# Side-chain swaps in a minibinder against a DUF1801 domain-containing protein

The target is a bacterial DUF1801 domain-containing protein, or possibly one domain of it. The site consists mainly of strands and loops, with aromatic side chains bordered by basic ones.

Target sequence: MTRAKGPVTVPVDTNVDDFLATVPDARRRADAQRLRVVLAEVSGEPPVMWGPNIVGFGSHRGPTGDFFLVGFSPRKQNLVLYLAGGYAERHAETLARLGPHRTAKACLYLTRLDAVDEGVLRELVDASVRERRGTDRA

Starting design, a minibinder of 89 residues: DEEEEEVSLDELAELFQRIKRAEELDEELAREFMRKLRRFLRRYGISLDAVLNPRNNRAFQQAIGEHDEIIALYFLVDDFLDYYRRRRQ

All structures and effects described here come from computational prediction, and none has been confirmed by experiment.

At the start, binder helix 5 lies against target F67, F68 and Y82, with salt bridges to R75 and R132. Helix 4 and the preceding loop meet target W50, I54 and F67, while helix 1 reaches K105. Each candidate is built on the best design so far and compared with it, and its swaps carry forward only if it comes out ahead.

Candidate 1. P54A in the binder loop and I71V in helix 5 leave predicted affinity about the same. A54 gives up proline's contact with target F67, and the shorter V71 keeps target F68 and Y82 but no longer reaches I54 or F67. The contacts do not explain why these losses are tolerated.

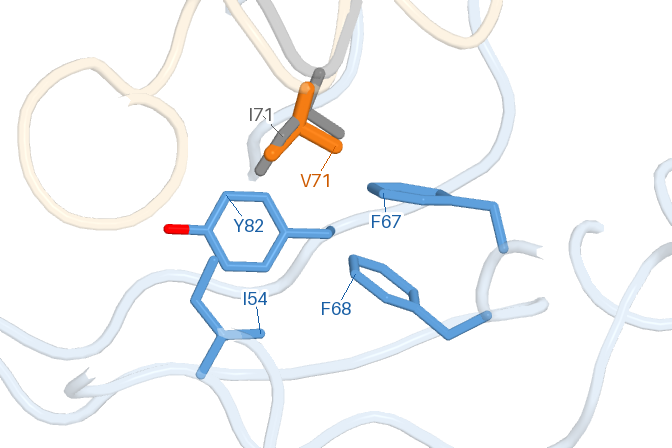
Binder swap I71V with target I54, F67, F68 and Y82, showing the old side chain in gray, the new in orange and target residues in blue. Each close-up shows one of several predicted models, with close polar atoms joined by dashes; the text follows the consensus of the predictions, so the two can differ.

Candidate 2. R85E in helix 5 comes out about level in the prediction. The arginine only grazes target P63, whereas the glutamate forms a salt bridge with target R137, as does binder D82. Two contacts disappear, binder A72 with target A106 and binder D78 with target H60, which may offset the new charge pairs.

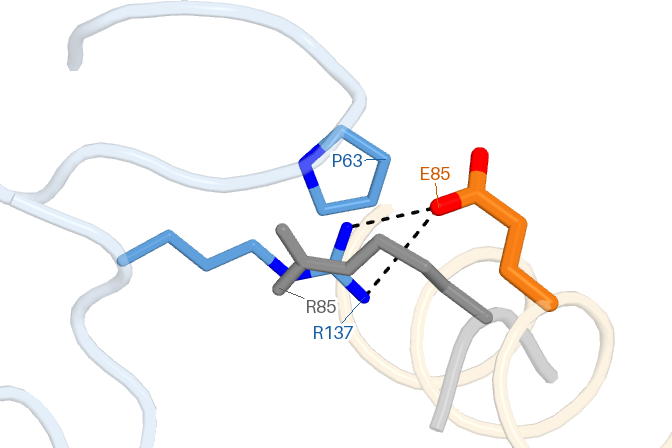
Binder swap R85E near target P63 and R137.

Candidate 3. D10N in helix 1 together with D78Q in helix 5 is expected to reduce affinity. Both replace an acid with a neutral amide, removing the salt bridges to target K105 and R132, respectively. Q78 still hydrogen bonds to target H60 and R132, so lost charge pairing is a plausible cause, though neither swap is isolated.

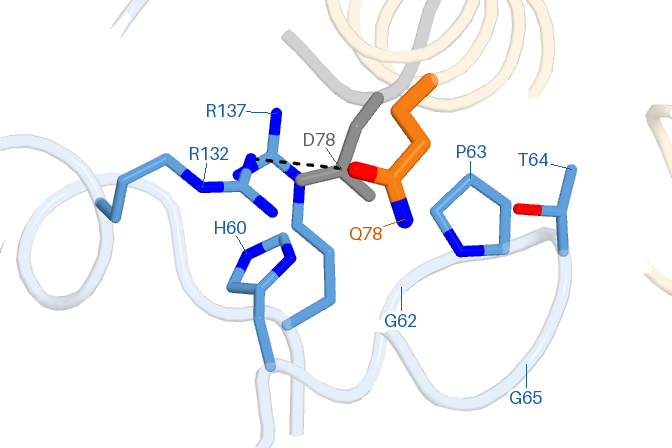
Binder swap D78Q among target H60, T64 and R132.

Candidate 4. With A72S and Y74R, both in helix 5, predicted affinity is essentially unchanged. S72 hydrogen bonds to the backbone of target A106, and R74 to that of T64 and D66 while keeping contact with F67. The binder shifts, however, and its P54, R55 and F60 leave their aromatic partners, perhaps cancelling the polar gains.

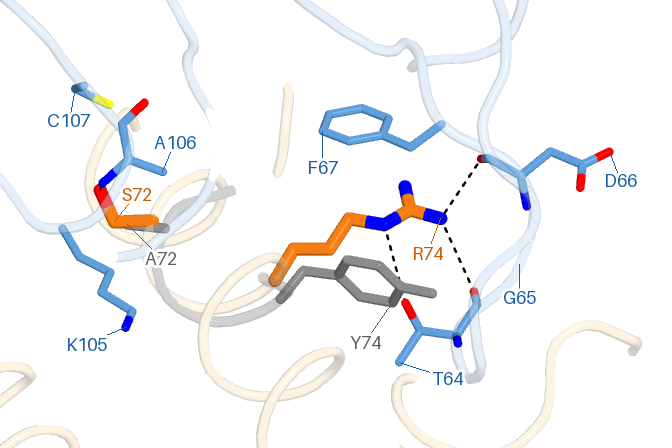
Binder swaps Y74R and A72S near target T64, D66, F67 and A106, with the old binder laid onto the new pose.

Candidate 5. L9M in helix 1 and N53L in the loop give a poorer predicted binder. Methionine rests on target K105 as leucine does, and binder position 53 only brushes target T64 in either form. Binder D68 loses its hydrogen bond to target Y82, but contacts at the swapped positions offer no clear explanation.

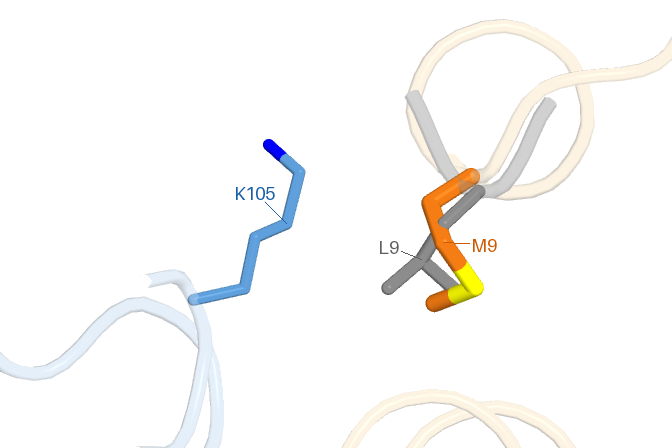
Binder swap L9M beside target K105.

Candidate 6. A13E in helix 1 and D82Y in helix 5 come out ahead in the prediction. Where alanine has no stable contact, E13 lies against target K105 and forms a salt bridge with it. Binder Y82 settles on target P63, which aspartate hardly reaches. Either the charge pair or the ring packing could account for the gain, and both swaps carry forward.

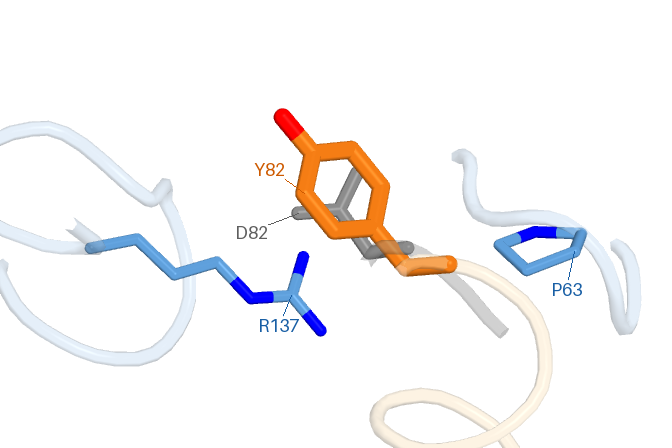
Binder swap D82Y near target P63 and R137.

Candidate 7. P54A, this time alone, lowers predicted affinity. The loop residue moves from contact with target F67 to a faint touch on T64. Binder F60 also leaves F67, and binder L52 and Q61 lose packing on target T64 and G51, suggesting that proline helps position its neighbours in this design.

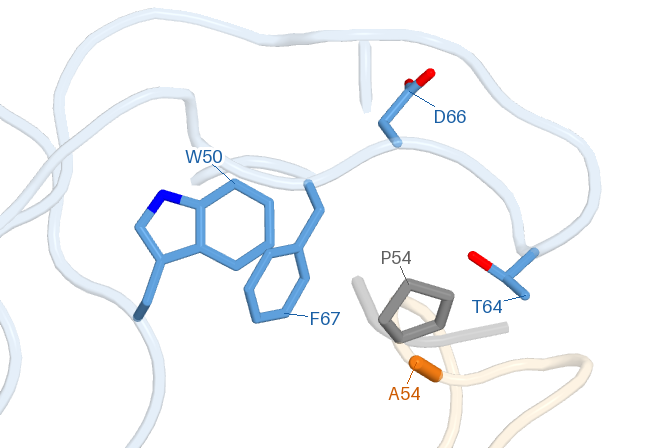
Binder swap P54A with target W50, T64 and F67.

Candidate 8. G65A in helix 4 makes the design far less likely to bind, by the model. The glycine backbone hydrogen bonds to target N53, whereas alanine only skims N53 and R75. Binder F60 and I64 also come off target F67 and W50, respectively. The helix probably approaches too closely here to accommodate a methyl group.

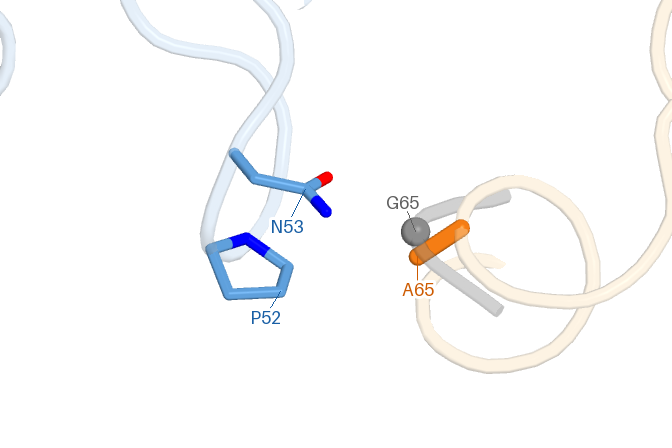
Binder swap G65A beside target P52 and N53.

Candidate 9. L52K in helix 3 with L81F in helix 5 is expected to enhance affinity. Lysine preserves leucine's contact with target T64, while F81 extends from target P63 to cover T64 as well. Binder Y74 gains a hydrogen bond to the backbone of target G65. Broader coverage of this target loop may help, although the swaps are not tested separately. Both are kept.

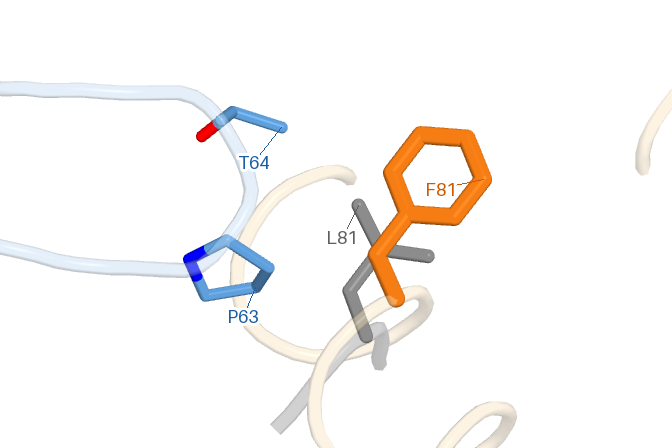
Binder swap L81F with target P63 and T64.

Candidate 10. K52T in helix 3 and F60V in helix 4 fall far behind in the prediction. T52 retains only a marginal touch on target T64 and G65, and V60 has no stable target contact where phenylalanine meets F67. These short, branched side chains probably lack the reach, and both are generally less suited to helices.

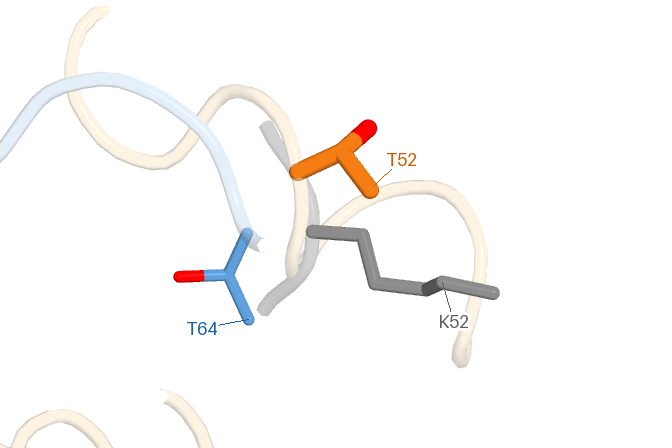
Binder swap K52T beside target T64.

Candidate 11. With the loop swaps P54E and R55K, predicted affinity is much lower. The old residues lie on target F67 and W50, while the new ones only graze the stretch from T64 to D66. The binder shifts, and its Q61 loses the hydrogen bond to target G51. A charge at position 54 may fit the aromatic surface poorly, but R55K could contribute too.

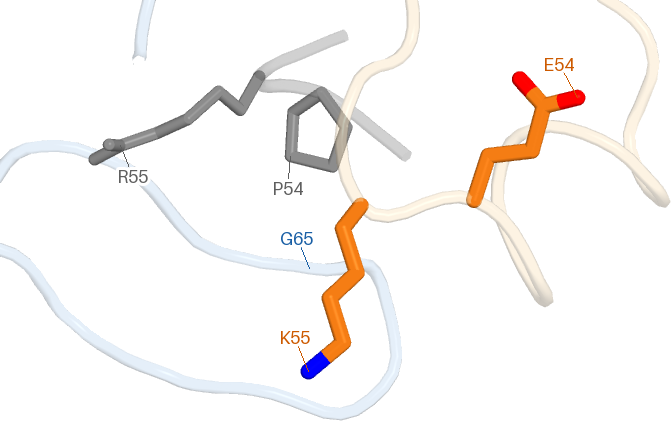
Binder swaps P54E and R55K near target G65, with the old binder laid onto the new pose.

Candidate 12. D68Y and A72L in helix 5 yield a far poorer predicted binder. The complex cannot be modelled with confidence, so the new contacts are unknown. D68 forms a salt bridge with target R75 and hydrogen bonds with target Y82 and Y109, a network tyrosine is unlikely to reproduce. Leucine may also crowd target K105 and A106, which alanine just touches.

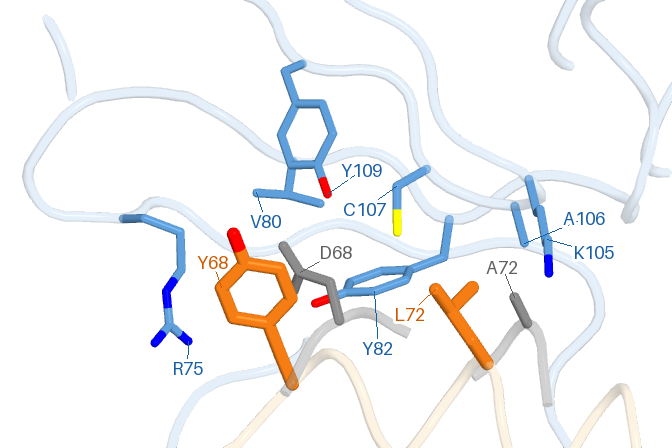
Binder swaps D68Y and A72L with target R75, Y82, A106 and Y109.

Candidate 13. V51E in helix 3 and G65S in helix 4 are expected to reduce affinity sharply. Position 51 loses only a faint contact with target T64. S65 makes its backbone hydrogen bond to target R75 instead of N53, and binder I64 leaves target W50. The resemblance to G65A points toward the serine, without proving it responsible.

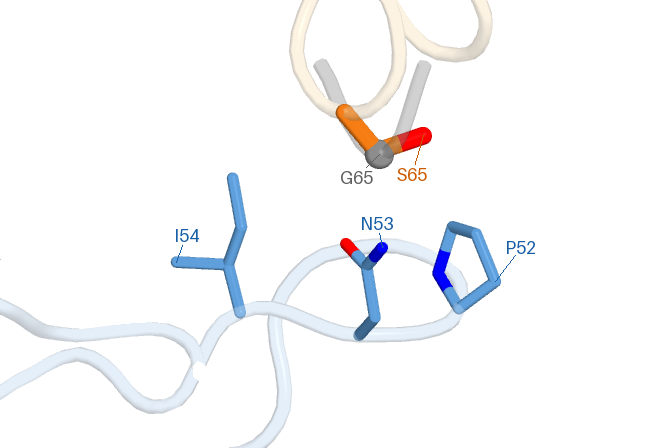
Binder swap G65S near target P52, N53 and I54.

Candidate 14. R55K in the loop and G65A in helix 4 come out behind in the prediction. K55 keeps arginine's packing on target W50, while A65 rests on target P52 and loses the bond to N53. Binder I64 again leaves W50. The penalty is milder than for G65A alone, but the underlying design differs, so lysine cannot be credited.

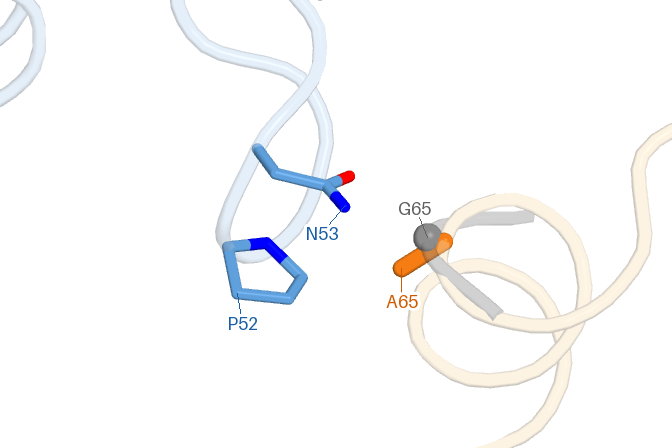
Binder swap G65A with target P52 and N53.

Candidate 15. P54A, now in a design carrying K52 and F81, gives higher predicted affinity. Here alanine holds proline's contact with target F67. Binder F75 gains packing on target L83, and binder D78 gains packing on T64 and regains its salt bridge with R132, although binder Y74 loses a hydrogen bond to T64 and binder Y82 leaves P63. The contrast with candidate 7 suggests that the intervening swaps change how the loop sits. A54 is kept.

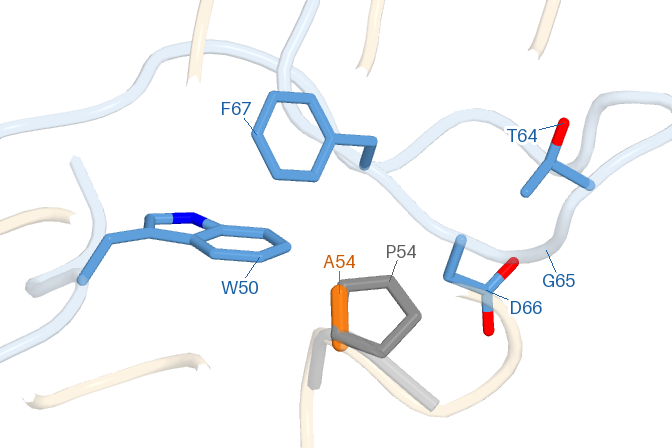
Binder swap P54A among target W50, T64, D66 and F67.

Candidate 16. F75Y in helix 5 makes binding less likely, by the model. Tyrosine keeps contact with target F67, A106 and R132 and adds a hydrogen bond to the F68 backbone, but loses L83 and A84. Binder F81 also leaves target T64. Accommodating the hydroxyl apparently costs more in packing than the bond returns.

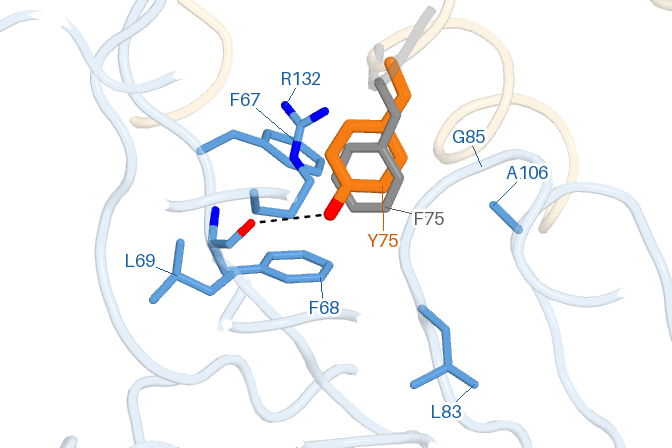
Binder swap F75Y among target F67, F68, L83, A106 and R132.

Candidate 17. D78P in helix 5 lowers predicted affinity greatly. No reliable placement of the binder emerges. Proline cannot supply aspartate's hydrogen bonds to target T64 or its salt bridge with R132, and it probably distorts the helix that bears much of the interface.

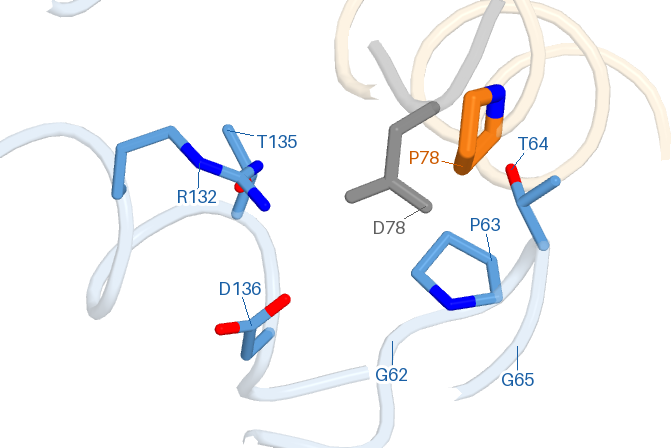
Binder swap D78P near target P63, T64 and R132, with the variant laid onto the earlier design's pose.

Candidate 18. R55L in the loop produces a poorer predicted binder. Leucine still meets target W50 and adds D66, but lacks arginine's hydrogen bond to the M49 backbone. Binder F60 and I64 also lose target F67 and W50, respectively, so nonpolar contact alone seems insufficient to hold this region in place.

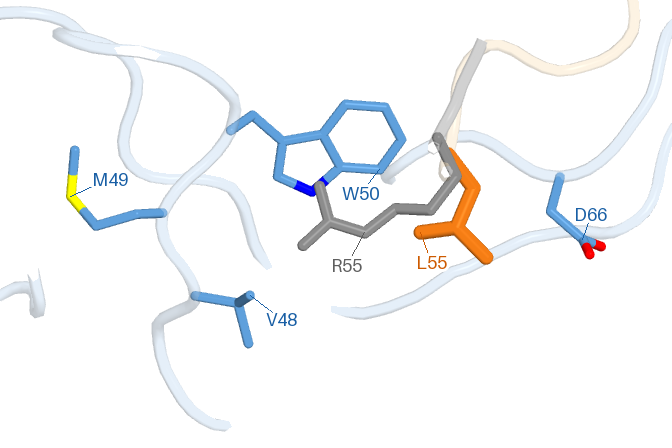
Binder swap R55L with target M49, W50 and D66.

The best design overall is candidate 15, which carries A13E, L52K, P54A, L81F and D82Y. It is a far better predicted binder than the starting design, and its interface is modelled with confidence.

Final sequence: DEEEEEVSLDELEELFQRIKRAEELDEELAREFMRKLRRFLRRYGISLDAVKNARNNRAFQQAIGEHDEIIALYFLVDDFFYYYRRRRQ

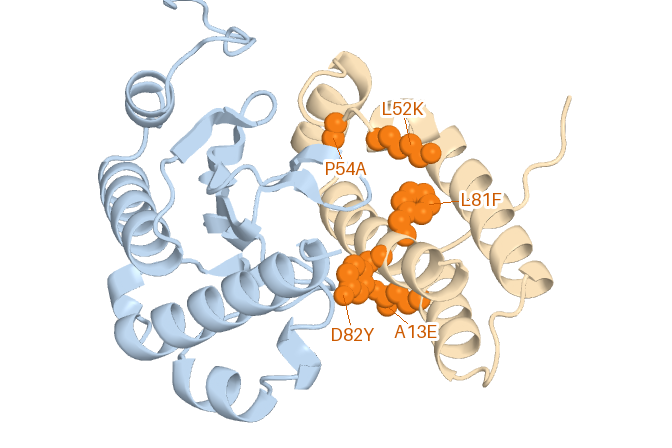
The final complex, with the target in pale blue, the binder in pale orange and side chains that differ from the start as orange spheres.

Against this target, the predictions favor a nonpolar centre, with binder F60, I64, I71, Y74 and F75 covering target W50, I54, F67, F68, Y82 and L83. Around it they favor acids facing basic residues: binder D68 with target R75, D78 with R132, and D10 and E13 with K105. Aromatic rings suit binder positions 81 and 82, where F81 covers target P63 and T64 and Y82 ends up against T135 and R137, though each arrives alongside another swap.

The predictions also favor glycine at binder position 65, for a close approach to target N53, and arginine at 55, for both packing and hydrogen bonding. Position 54 does best with a compact nonpolar residue that stays on target F67, and the choice between proline and alanine depends on the rest of the design. Changes to avoid include a side chain at 65, a hydroxyl on F75, leucine at 55 and proline at 78. On the evidence of paired swaps, neutralizing the interface acids, adding bulk at 68 and 72, and shortening the side chains at 52 and 60 are also expected to reduce affinity.